# A Minibinder for a Bacteroidota DUF7793 Domain-Containing Protein

The target is a DUF7793 domain-containing protein from Bacteroidota.

Target sequence: MTENKDIEAKDILSKFKITKKLDYATIYRHKSRNIVMVKYSNSSIIDIANAVEISKNSQFAADLNRPVFALTVPGQYSEITSEAREFFGKDHFNQIVIQATAIIIKDLTHRITFNLYLKFNKPISPIIAFKSIPEAYNWLIDKGAK

Starting binder sequence: SDDEEEEDREFFLRILESRGYNFTSEEVEAILRRYEELEDENPDGDFELRDFLDKLRSKDGISSETIDALLDFFRNL

Computed backbone of the complex, before any changes:
């Protein structure tokens, strides 16, 4: 079961190309769909300057004439400062332009905390955490990522 | 694994305690188990919060006081 999910994840990831490589994150664009993926480096601590740069490069990767979808893959032990979180929460691209965001959170406790928090604090666009890339990717397709 | 489940329970208990909430280990186990079952039944992640809470109360015996505390915890994150 896990092996099949890993094989499917590799196949899905092969459909993305790097558009920008930063020290703390790599920005990808899906080859045929309007999906932007951000993969955070392991042990990265994302401050507000990093968040601004990530938003800018994600916009460069997106086709802004179509609905934009996001896939976020945290690194092991990656963190986001309070100021960066506040920036993402107010950022027009992240809150309005992106139509849906899937985030990979493998750990059950963090995932339940994240998803239930958002049921109380609903964002303008849907955001959901998934335990695997295939689940997240399929959800984005279902939400209309073309 | 059993070790990962124990780590999940201890981590969640520690978060709750740090925010002033005193849940029992049995309550945390039920919350995590119930969530995971609903997540498996709804791979698109679109189950309703009300359904989760109703099942905690009706199937897991979680008291209304504990449900209210859980809601308060998530509301104030």
């Amino acid at each position: 079961m896990t092996e099949n999910k890993d094989i499917e994840a590799k196949d899905i990831l092969s459909k993305f190309k790097i558009t920008k490589k930063l020290d703390y994150a790599t920005i990808y664009r899906h080859k045929s769909r309007n999906i932007v993926m951000v993969k955070y480096s392991n042990s990265s601590i994302i401050d507000i300057a990093n968040a601004v740069e990530i938003s800018k490069n994600s916009q460069f990767a997106a086709d802004l004439n179509r609905p934009v979808f996001a896939l976020t893959v945290p690194g092991q032990y990656s963190e986001i400062t309070s100021e960066a979180r506040e920036f993402f929460g107010k950022d027009h691209f992240n809150q309005i332009v992106i139509q849906a965001t899937a985030i990979i959170i493998k750990d059950l406790t963090h995932r339940i905390t994240f998803n239930l928090y958002l049921k109380f604090n609903k964002p303008i666009s849907p955001i959901i955490a998934f335990k695997s890339i295939p689940e997240a990717y399929n959800w984005l397709i279902d939400k209309g990522a073309k | 694994s059993d070790d990962e489940e124990e780590e999940d329970r201890e981590f969640f208990l520690r978060i709750l305690e740090s925010r002033g909430y005193n849940f029992t280990s049995e309550e945390v186990e039920a919350i995590l188990r119930r969530y995971e079952e609903l997540e498996d039944e709804n791979p698109d992640g679109d189950f309703e919060l009300r359904d989760f809470l109703d099942k905690l109360r009706s199937k897991d015996g979680i008291s209304s006081e504990t449900i209210d505390a859980l809601l308060d915890f998530f509301r104030n994150l």

Every structure here is modelled, and every verdict on binding is computed from how a structure prediction model rated the interface; nothing was measured.

## Trial 1: S18->R + E36->V + L77->I

In the starting binder, S18 on helix 1 has no lasting contact with the target. E36 on helix 2 rests against target L108, and L77, at the chain's end, touches target Y117.

Relative to the starting design, the three mutations together are predicted to favor complex formation strongly, so they become the running best. R18 now forms a salt bridge with target E79. V36 still sits against L108, while I77 touches T113 and Y117 and its backbone hydrogen-bonds to S82 and R85. The new charge pairing at E79 probably helps, but the trial cannot divide credit among the three.

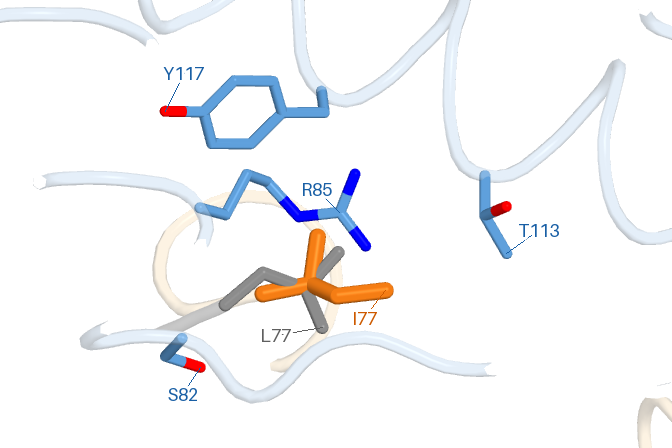
L77->I near target S82, R85, T113 and Y117, with the old side chain in gray, the new one in orange and the target's residues in blue. Each close-up shows one of several predicted models, with close polar atoms joined by dashes; the text goes by what most predictions agree on, which may be fewer bonds.

## Trial 2: R19->K

R19, on helix 1, uses its side chain to hydrogen-bond to the backbone of target I80 and to S82, despite sitting near the like-charged R85.

The model says this mutation greatly weakens the interface, and the running best stays as it was. K19 keeps no lasting contact, and the binder's F11 loses its touch on target Y77 and E79. Lysine is also positively charged, so charge alone is probably not what this position needs; the lost hydrogen bonds seem to matter.

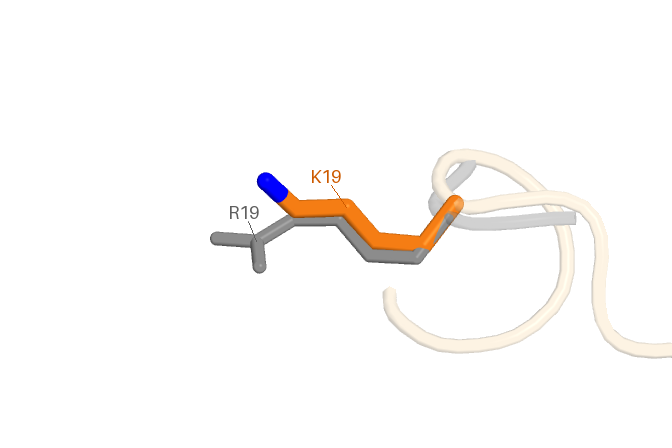
R19->K on helix 1, where no target residue is close enough to be drawn.

## Trial 3: R18->Y + F74->Q

R18 holds the salt bridge with target E79. F74, on helix 4, lies against a greasy patch of the target made by I112, L116 and F120.

On this binder, the pair is predicted to bind the target much more loosely, and it is not kept. The model settles on no reliable placement for either new side chain, so there are no new contacts to read. Tyrosine lacks the charge to pair with E79, and glutamine is polar where the patch is not. Either change could be responsible.

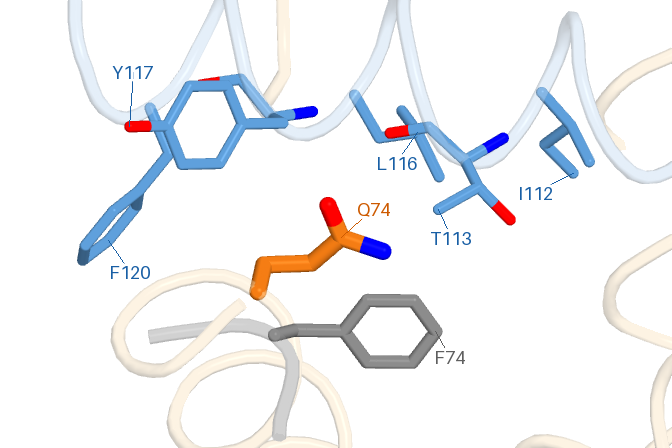
F74->Q beside target I112, T113, L116, Y117 and F120.

## Trial 4: E39->N + F52->H

E39, on helix 2, forms a salt bridge with target R111. F52, on helix 3, presses against target L116.

With both mutations, the interaction is badly undermined by the model's reckoning, and the running best is unchanged. Again the prediction gives no trustworthy position for the new residues. Asparagine carries no charge to offer R111, and histidine is more polar than phenylalanine beside L116. Both are plausible causes, and this trial cannot separate them.

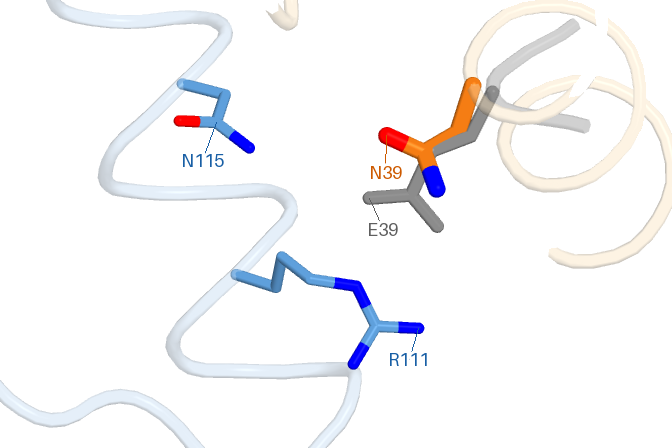
E39->N near target R111 and N115.

## Trial 5: F74->W + I77->Q

F74 still covers target I112, L116 and F120. I77 touches T113 and Y117, and its backbone hydrogen-bonds to S82 and R85.

For this double variant, the interface is predicted to be far worse, so it is dropped. W74 keeps all three of its neighbors and adds T113. Q77 still touches T113 and Y117, but its backbone hydrogen bonds are gone. Glutamine's polarity may suit this greasy spot poorly, though tryptophan's extra bulk could also contribute.

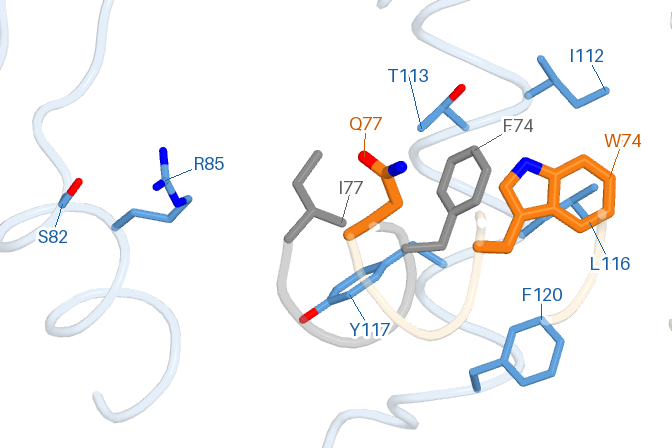
F74->W and I77->Q among target S82, R85, I112, T113, L116, Y117 and F120.

## Trial 6: F11->H + R75->K

F11, on helix 1, touches four target residues: Y77, E79, T109 and H110. R75, on helix 4, lies along target F120.

This pair seems to hurt binding, according to the model, and the running best stands. H11 keeps only T109, whereas K75 stays against F120. Histidine is smaller and more polar than phenylalanine, which may explain the shrunken contact, but the two mutations were not tested apart.

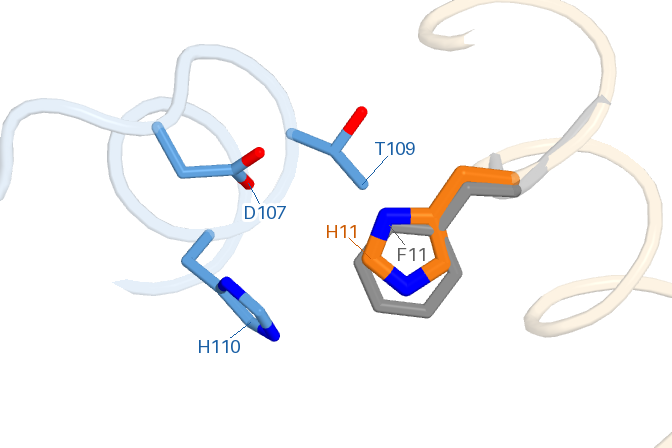
F11->H near target D107, T109 and H110.

## Trial 7: F12->Y + R14->W + L71->M

F12, on helix 1, sits against target T109 and T113. R14, one turn or less along the same helix, only grazes Y77. L71, on helix 4, meets F120.

Relative to the running best, the trio is predicted to disfavor complex formation strongly, and it is not carried forward. Y12 keeps T109 and hydrogen-bonds to T113, M71 still meets F120, and W14 finds no lasting partner. Elsewhere, binder D8 loses its backbone hydrogen bond to T109. The contacts do not show which mutation is to blame.

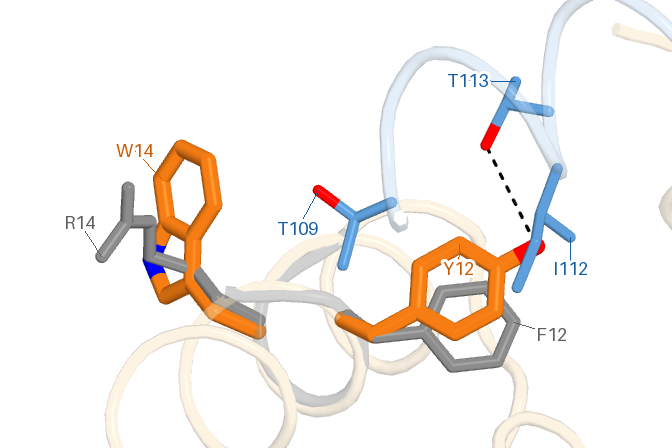
F12->Y and R14->W near target T109, I112 and T113.

## Trial 8: F12->L + I77->L

F12 touches target T109 and T113. I77 touches T113 and Y117, with backbone hydrogen bonds to S82 and R85.

The model says this pair strengthens the interface, and it becomes the running best. L12 keeps T109 only. L77 reaches T113, L116 and Y117, and retains the backbone hydrogen bond to R85 but not the one to S82. Elsewhere, R18 now also touches I45. Both new residues remain hydrophobic, which probably suits these sites, but their effects cannot be separated.

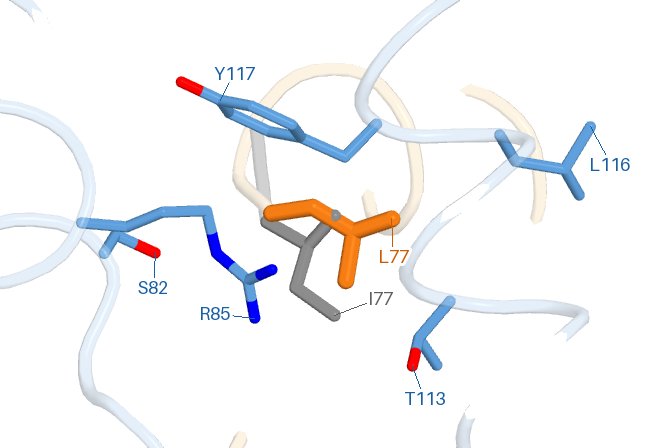
I77->L near target S82, R85, T113, L116 and Y117.

## Trial 9: D46->H

D46 lies in the loop before helix 3 and has no lasting contact with the target.

On this binder, the mutation is predicted to loosen binding greatly, so D46 stays. H46 merely brushes target I128. At a distance, D8 loses its side-chain hydrogen bond to the backbone of L108, and R18 lets go of I45. The local contacts do not explain so large an effect.

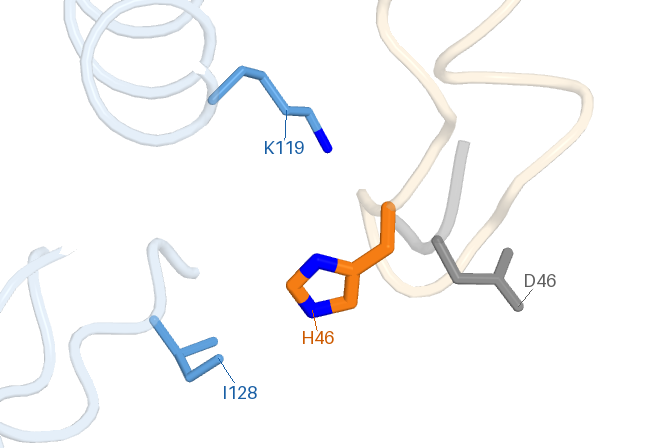
D46->H near target K119 and I128.

## Trial 10: L49->R

L49, on helix 3, rests against the aromatic ring of target F120.

Due to this mutation, the predicted interaction is severely undermined, and L49 is retained. The model finds no dependable placement for the arginine. A long, charged side chain is probably a poor replacement for a greasy one beside F120.

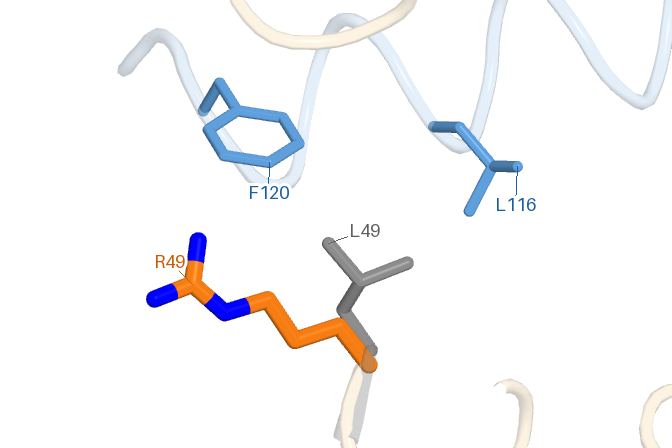
L49->R near target L116 and F120.

## Trial 11: D8->N + R14->A + D44->G

D8, on helix 1, sits near the like-charged D107, yet its side chain hydrogen-bonds to the backbone of target L108 and its own backbone bonds to T109. In the current binder, R14 forms a salt bridge with E79 and a side-chain hydrogen bond to the backbone of Y77. D44, in a loop, has no lasting contact.

For the triple variant, the interface is predicted to be far worse, and the running best remains. N8 keeps L108 and the backbone bond to T109 but loses its side-chain hydrogen bond. A14 touches nothing lasting, and G44 skims N115, I128, A129 and F130. Alanine cannot replace arginine's charge at E79, a likely contributor, though not an isolated one.

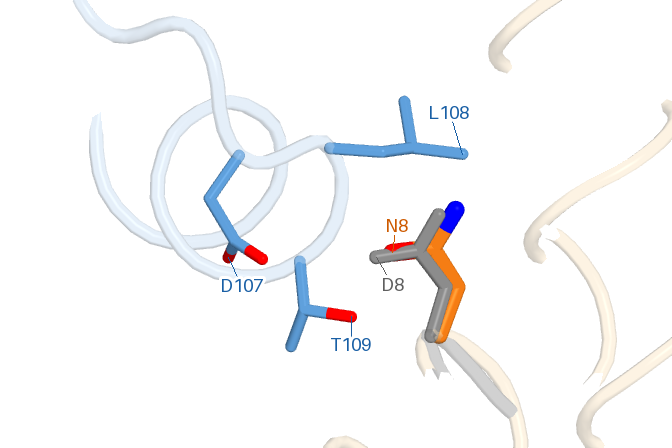
D8->N near target D107, L108 and T109.

## Trial 12: R18->S

R18 forms its salt bridge with target E79 and touches I45.

This mutation seems to hurt binding badly in the model's view, and R18 stays. S18 has no lasting contact, and F11 also loses Y77 and E79. This time the position is tested alone: a short, uncharged serine cannot pair with E79, which probably accounts for much of the loss.

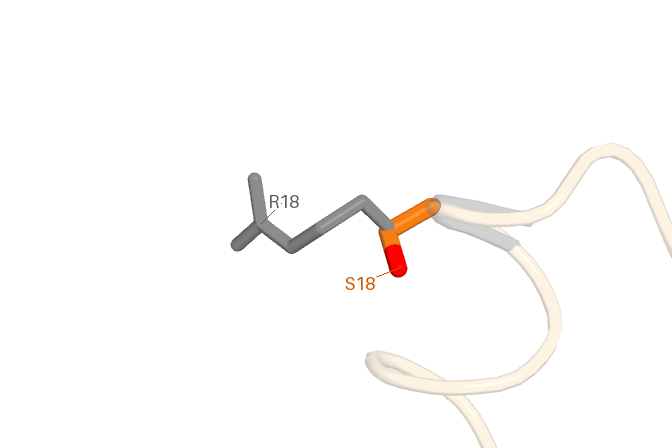
R18->S on helix 1, where no target residue is close enough to be drawn.

## Trial 13: E7->Q + L32->V + L71->F

E7, on helix 1, just reaches target Y77. L32, on helix 2, sits against L108, and L71 lightly meets F120.

Relative to the running best, the three mutations are predicted to disfavor complex formation, and they are set aside. Yet Q7 hydrogen-bonds to Y77, V32 keeps L108, and F71 makes fuller contact with F120. The contacts look as good as before, so they do not explain the result.

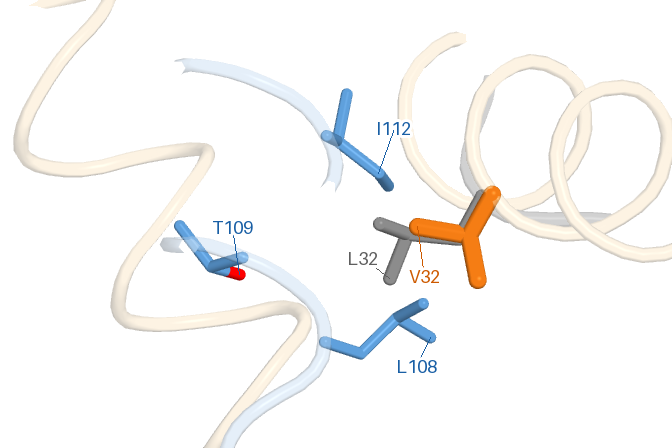
L32->V near target L108, T109 and I112.

## Trial 14: F47->V

F47, in the loop before helix 3, touches target K119 with its side chain and hydrogen-bonds to it through its backbone.

The model says this mutation leaves the interface about as it was; without a gain, F47 stays in the running best. V47 keeps the backbone hydrogen bond but not the side-chain contact. Neighboring D46 gains a salt bridge with K119, while G45 loses a backbone hydrogen bond to it. These exchanges may roughly cancel.

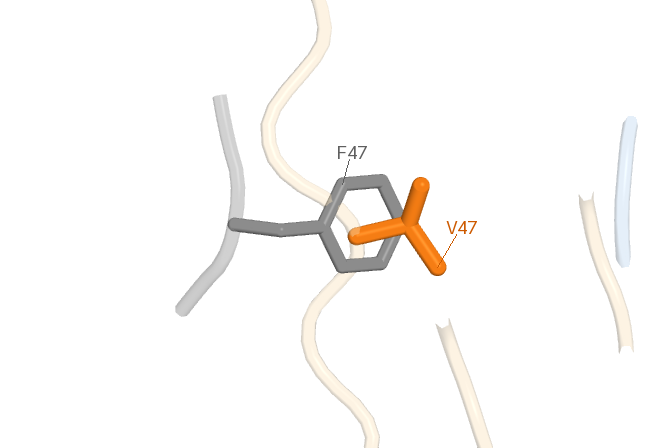
F47->V in the loop, where no target residue is close enough to be drawn.

## Trial 15: L77->Q

L77 touches target T113, L116 and Y117, and its backbone hydrogen-bonds to R85.

On this binder, the mutation is predicted to make binding much looser, and L77 is kept. Q77 holds on to Y117 alone, without the backbone hydrogen bond. Here glutamine is tested by itself, and its polarity probably fits this mostly greasy pocket poorly.

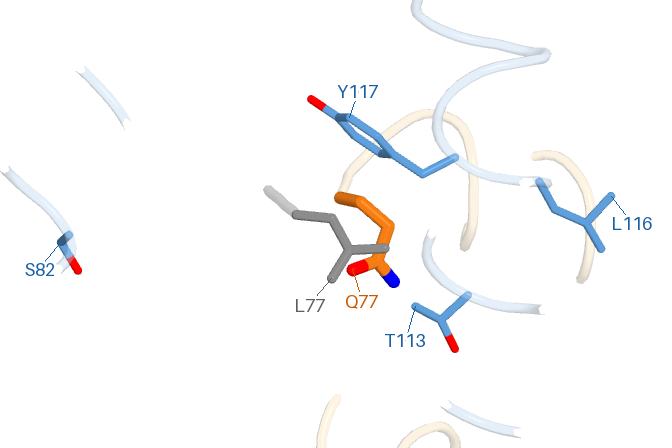
L77->Q near target S82, T113, L116 and Y117.

## Trial 16: E5->F

E5, near the start of helix 1, has no lasting contact with the target.

Due to this mutation, the interaction is reinforced, the model predicts, and F5 joins the running best. F5 now lies against target L108, and nearby D8 gains hydrogen bonds to T109. A hydrophobic ring likely suits L108 better than a charged side chain does.

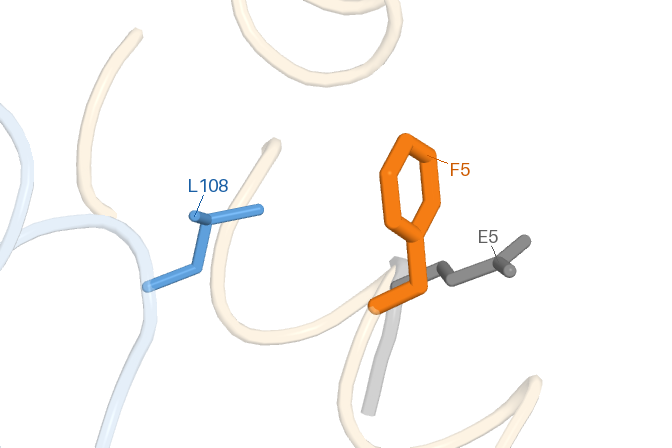
E5->F near target L108.

## Trial 17: V36->E + F74->L

V36 sits against target L108. F74 covers L116 and F120.

For this double variant, the interface is predicted to be worse, and the running best is unchanged. E36 and L74 touch the same target residues as their predecessors, though R18 loses some contact with E79. Glutamate's charge beside L108, or leucine's lack of an aromatic ring, might cost something; the contacts do not decide.

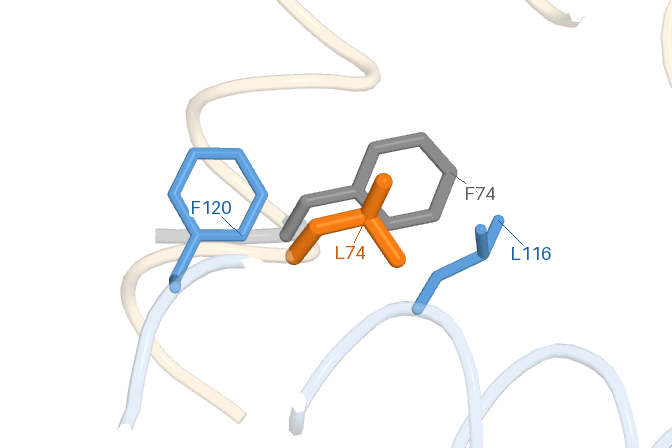
F74->L near target L116 and F120.

## Trial 18: L32->F

L32 lies against target L108 and I112.

This mutation seems to hurt binding, on the model's account, and L32 stays. F32 keeps both neighbors and adds T109, but D8 loses a hydrogen bond to T109. More contact is not better here; phenylalanine may simply be too bulky.

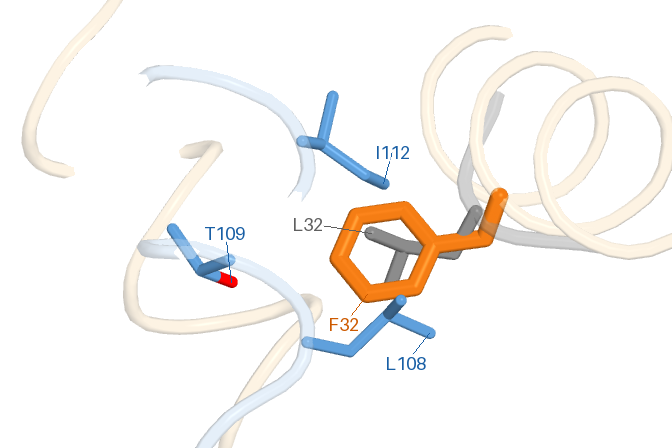
L32->F near target L108, T109 and I112.

## Trial 19: L49->V

L49 rests against target F120.

Relative to the running best, this mutation is predicted to favor complex formation, and V49 is carried forward. It touches L116 and K119 as well as F120. Valine is smaller but still hydrophobic, which probably suits this site.

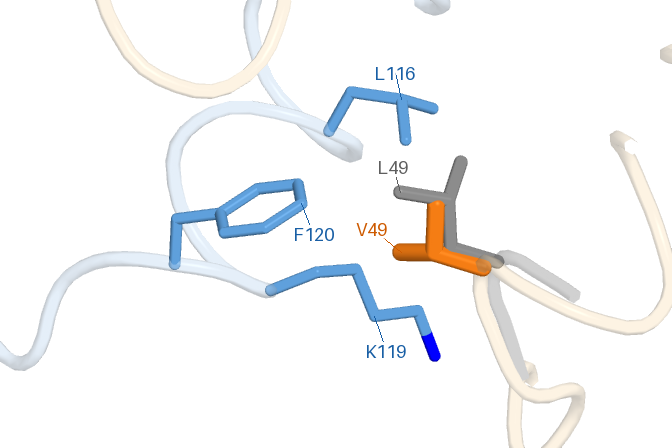
L49->V near target L116, K119 and F120.

## The overall best

The variant from trial 19 is the overall best, predicted to be far better than the start. It carries E5->F, F12->L, S18->R, E36->V and L49->V; position 77 is back to its original leucine.

Final binder sequence: SDDEFEEDREFLLRILERRGYNFTSEEVEAILRRYVELEDENPDGDFEVRDFLDKLRSKDGISSETIDALLDFFRNL

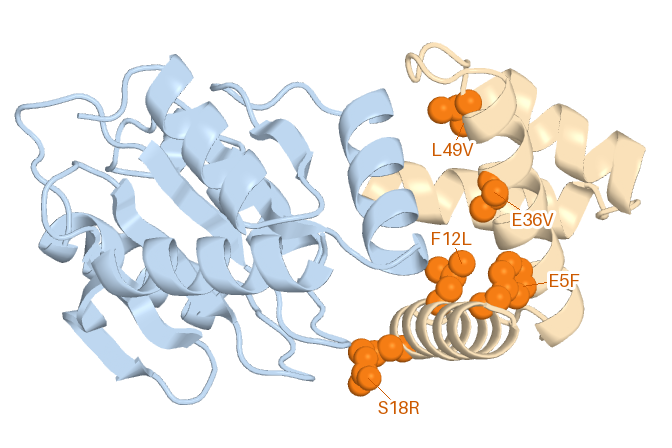
The whole final complex, with the target in pale blue, the binder in pale orange and the side chains that differ from the start as orange spheres.

## What this target wants from a binder

The predictions favor arginine at binder positions 18 and 19. R18 pairs with target E79, and serine there is costly on its own. R19 hydrogen-bonds to I80, and even lysine is a poor substitute.

They also favor hydrophobic side chains of the right size against the target's greasy surface. Position 77 accepts leucine or isoleucine but not glutamine. Position 49 does best with valine, while arginine is very damaging. Phenylalanine at position 5 suits L108, and leucine at 32 is preferred to phenylalanine. F74 looks worth keeping: glutamine, tryptophan and leucine all appear in losing combinations, though never alone.

Other lessons are more tentative. E39 pairs with R111, and F11 touches several residues, but their replacements were tested only alongside other mutations. D46 matters for reasons its contacts do not reveal, while F47 tolerates valine.

What to avoid, then, is a polar or charged group placed against L116, Y117 or F120, the loss of the positive charge facing E79, and the assumption that a bulkier side chain with more contacts must be better.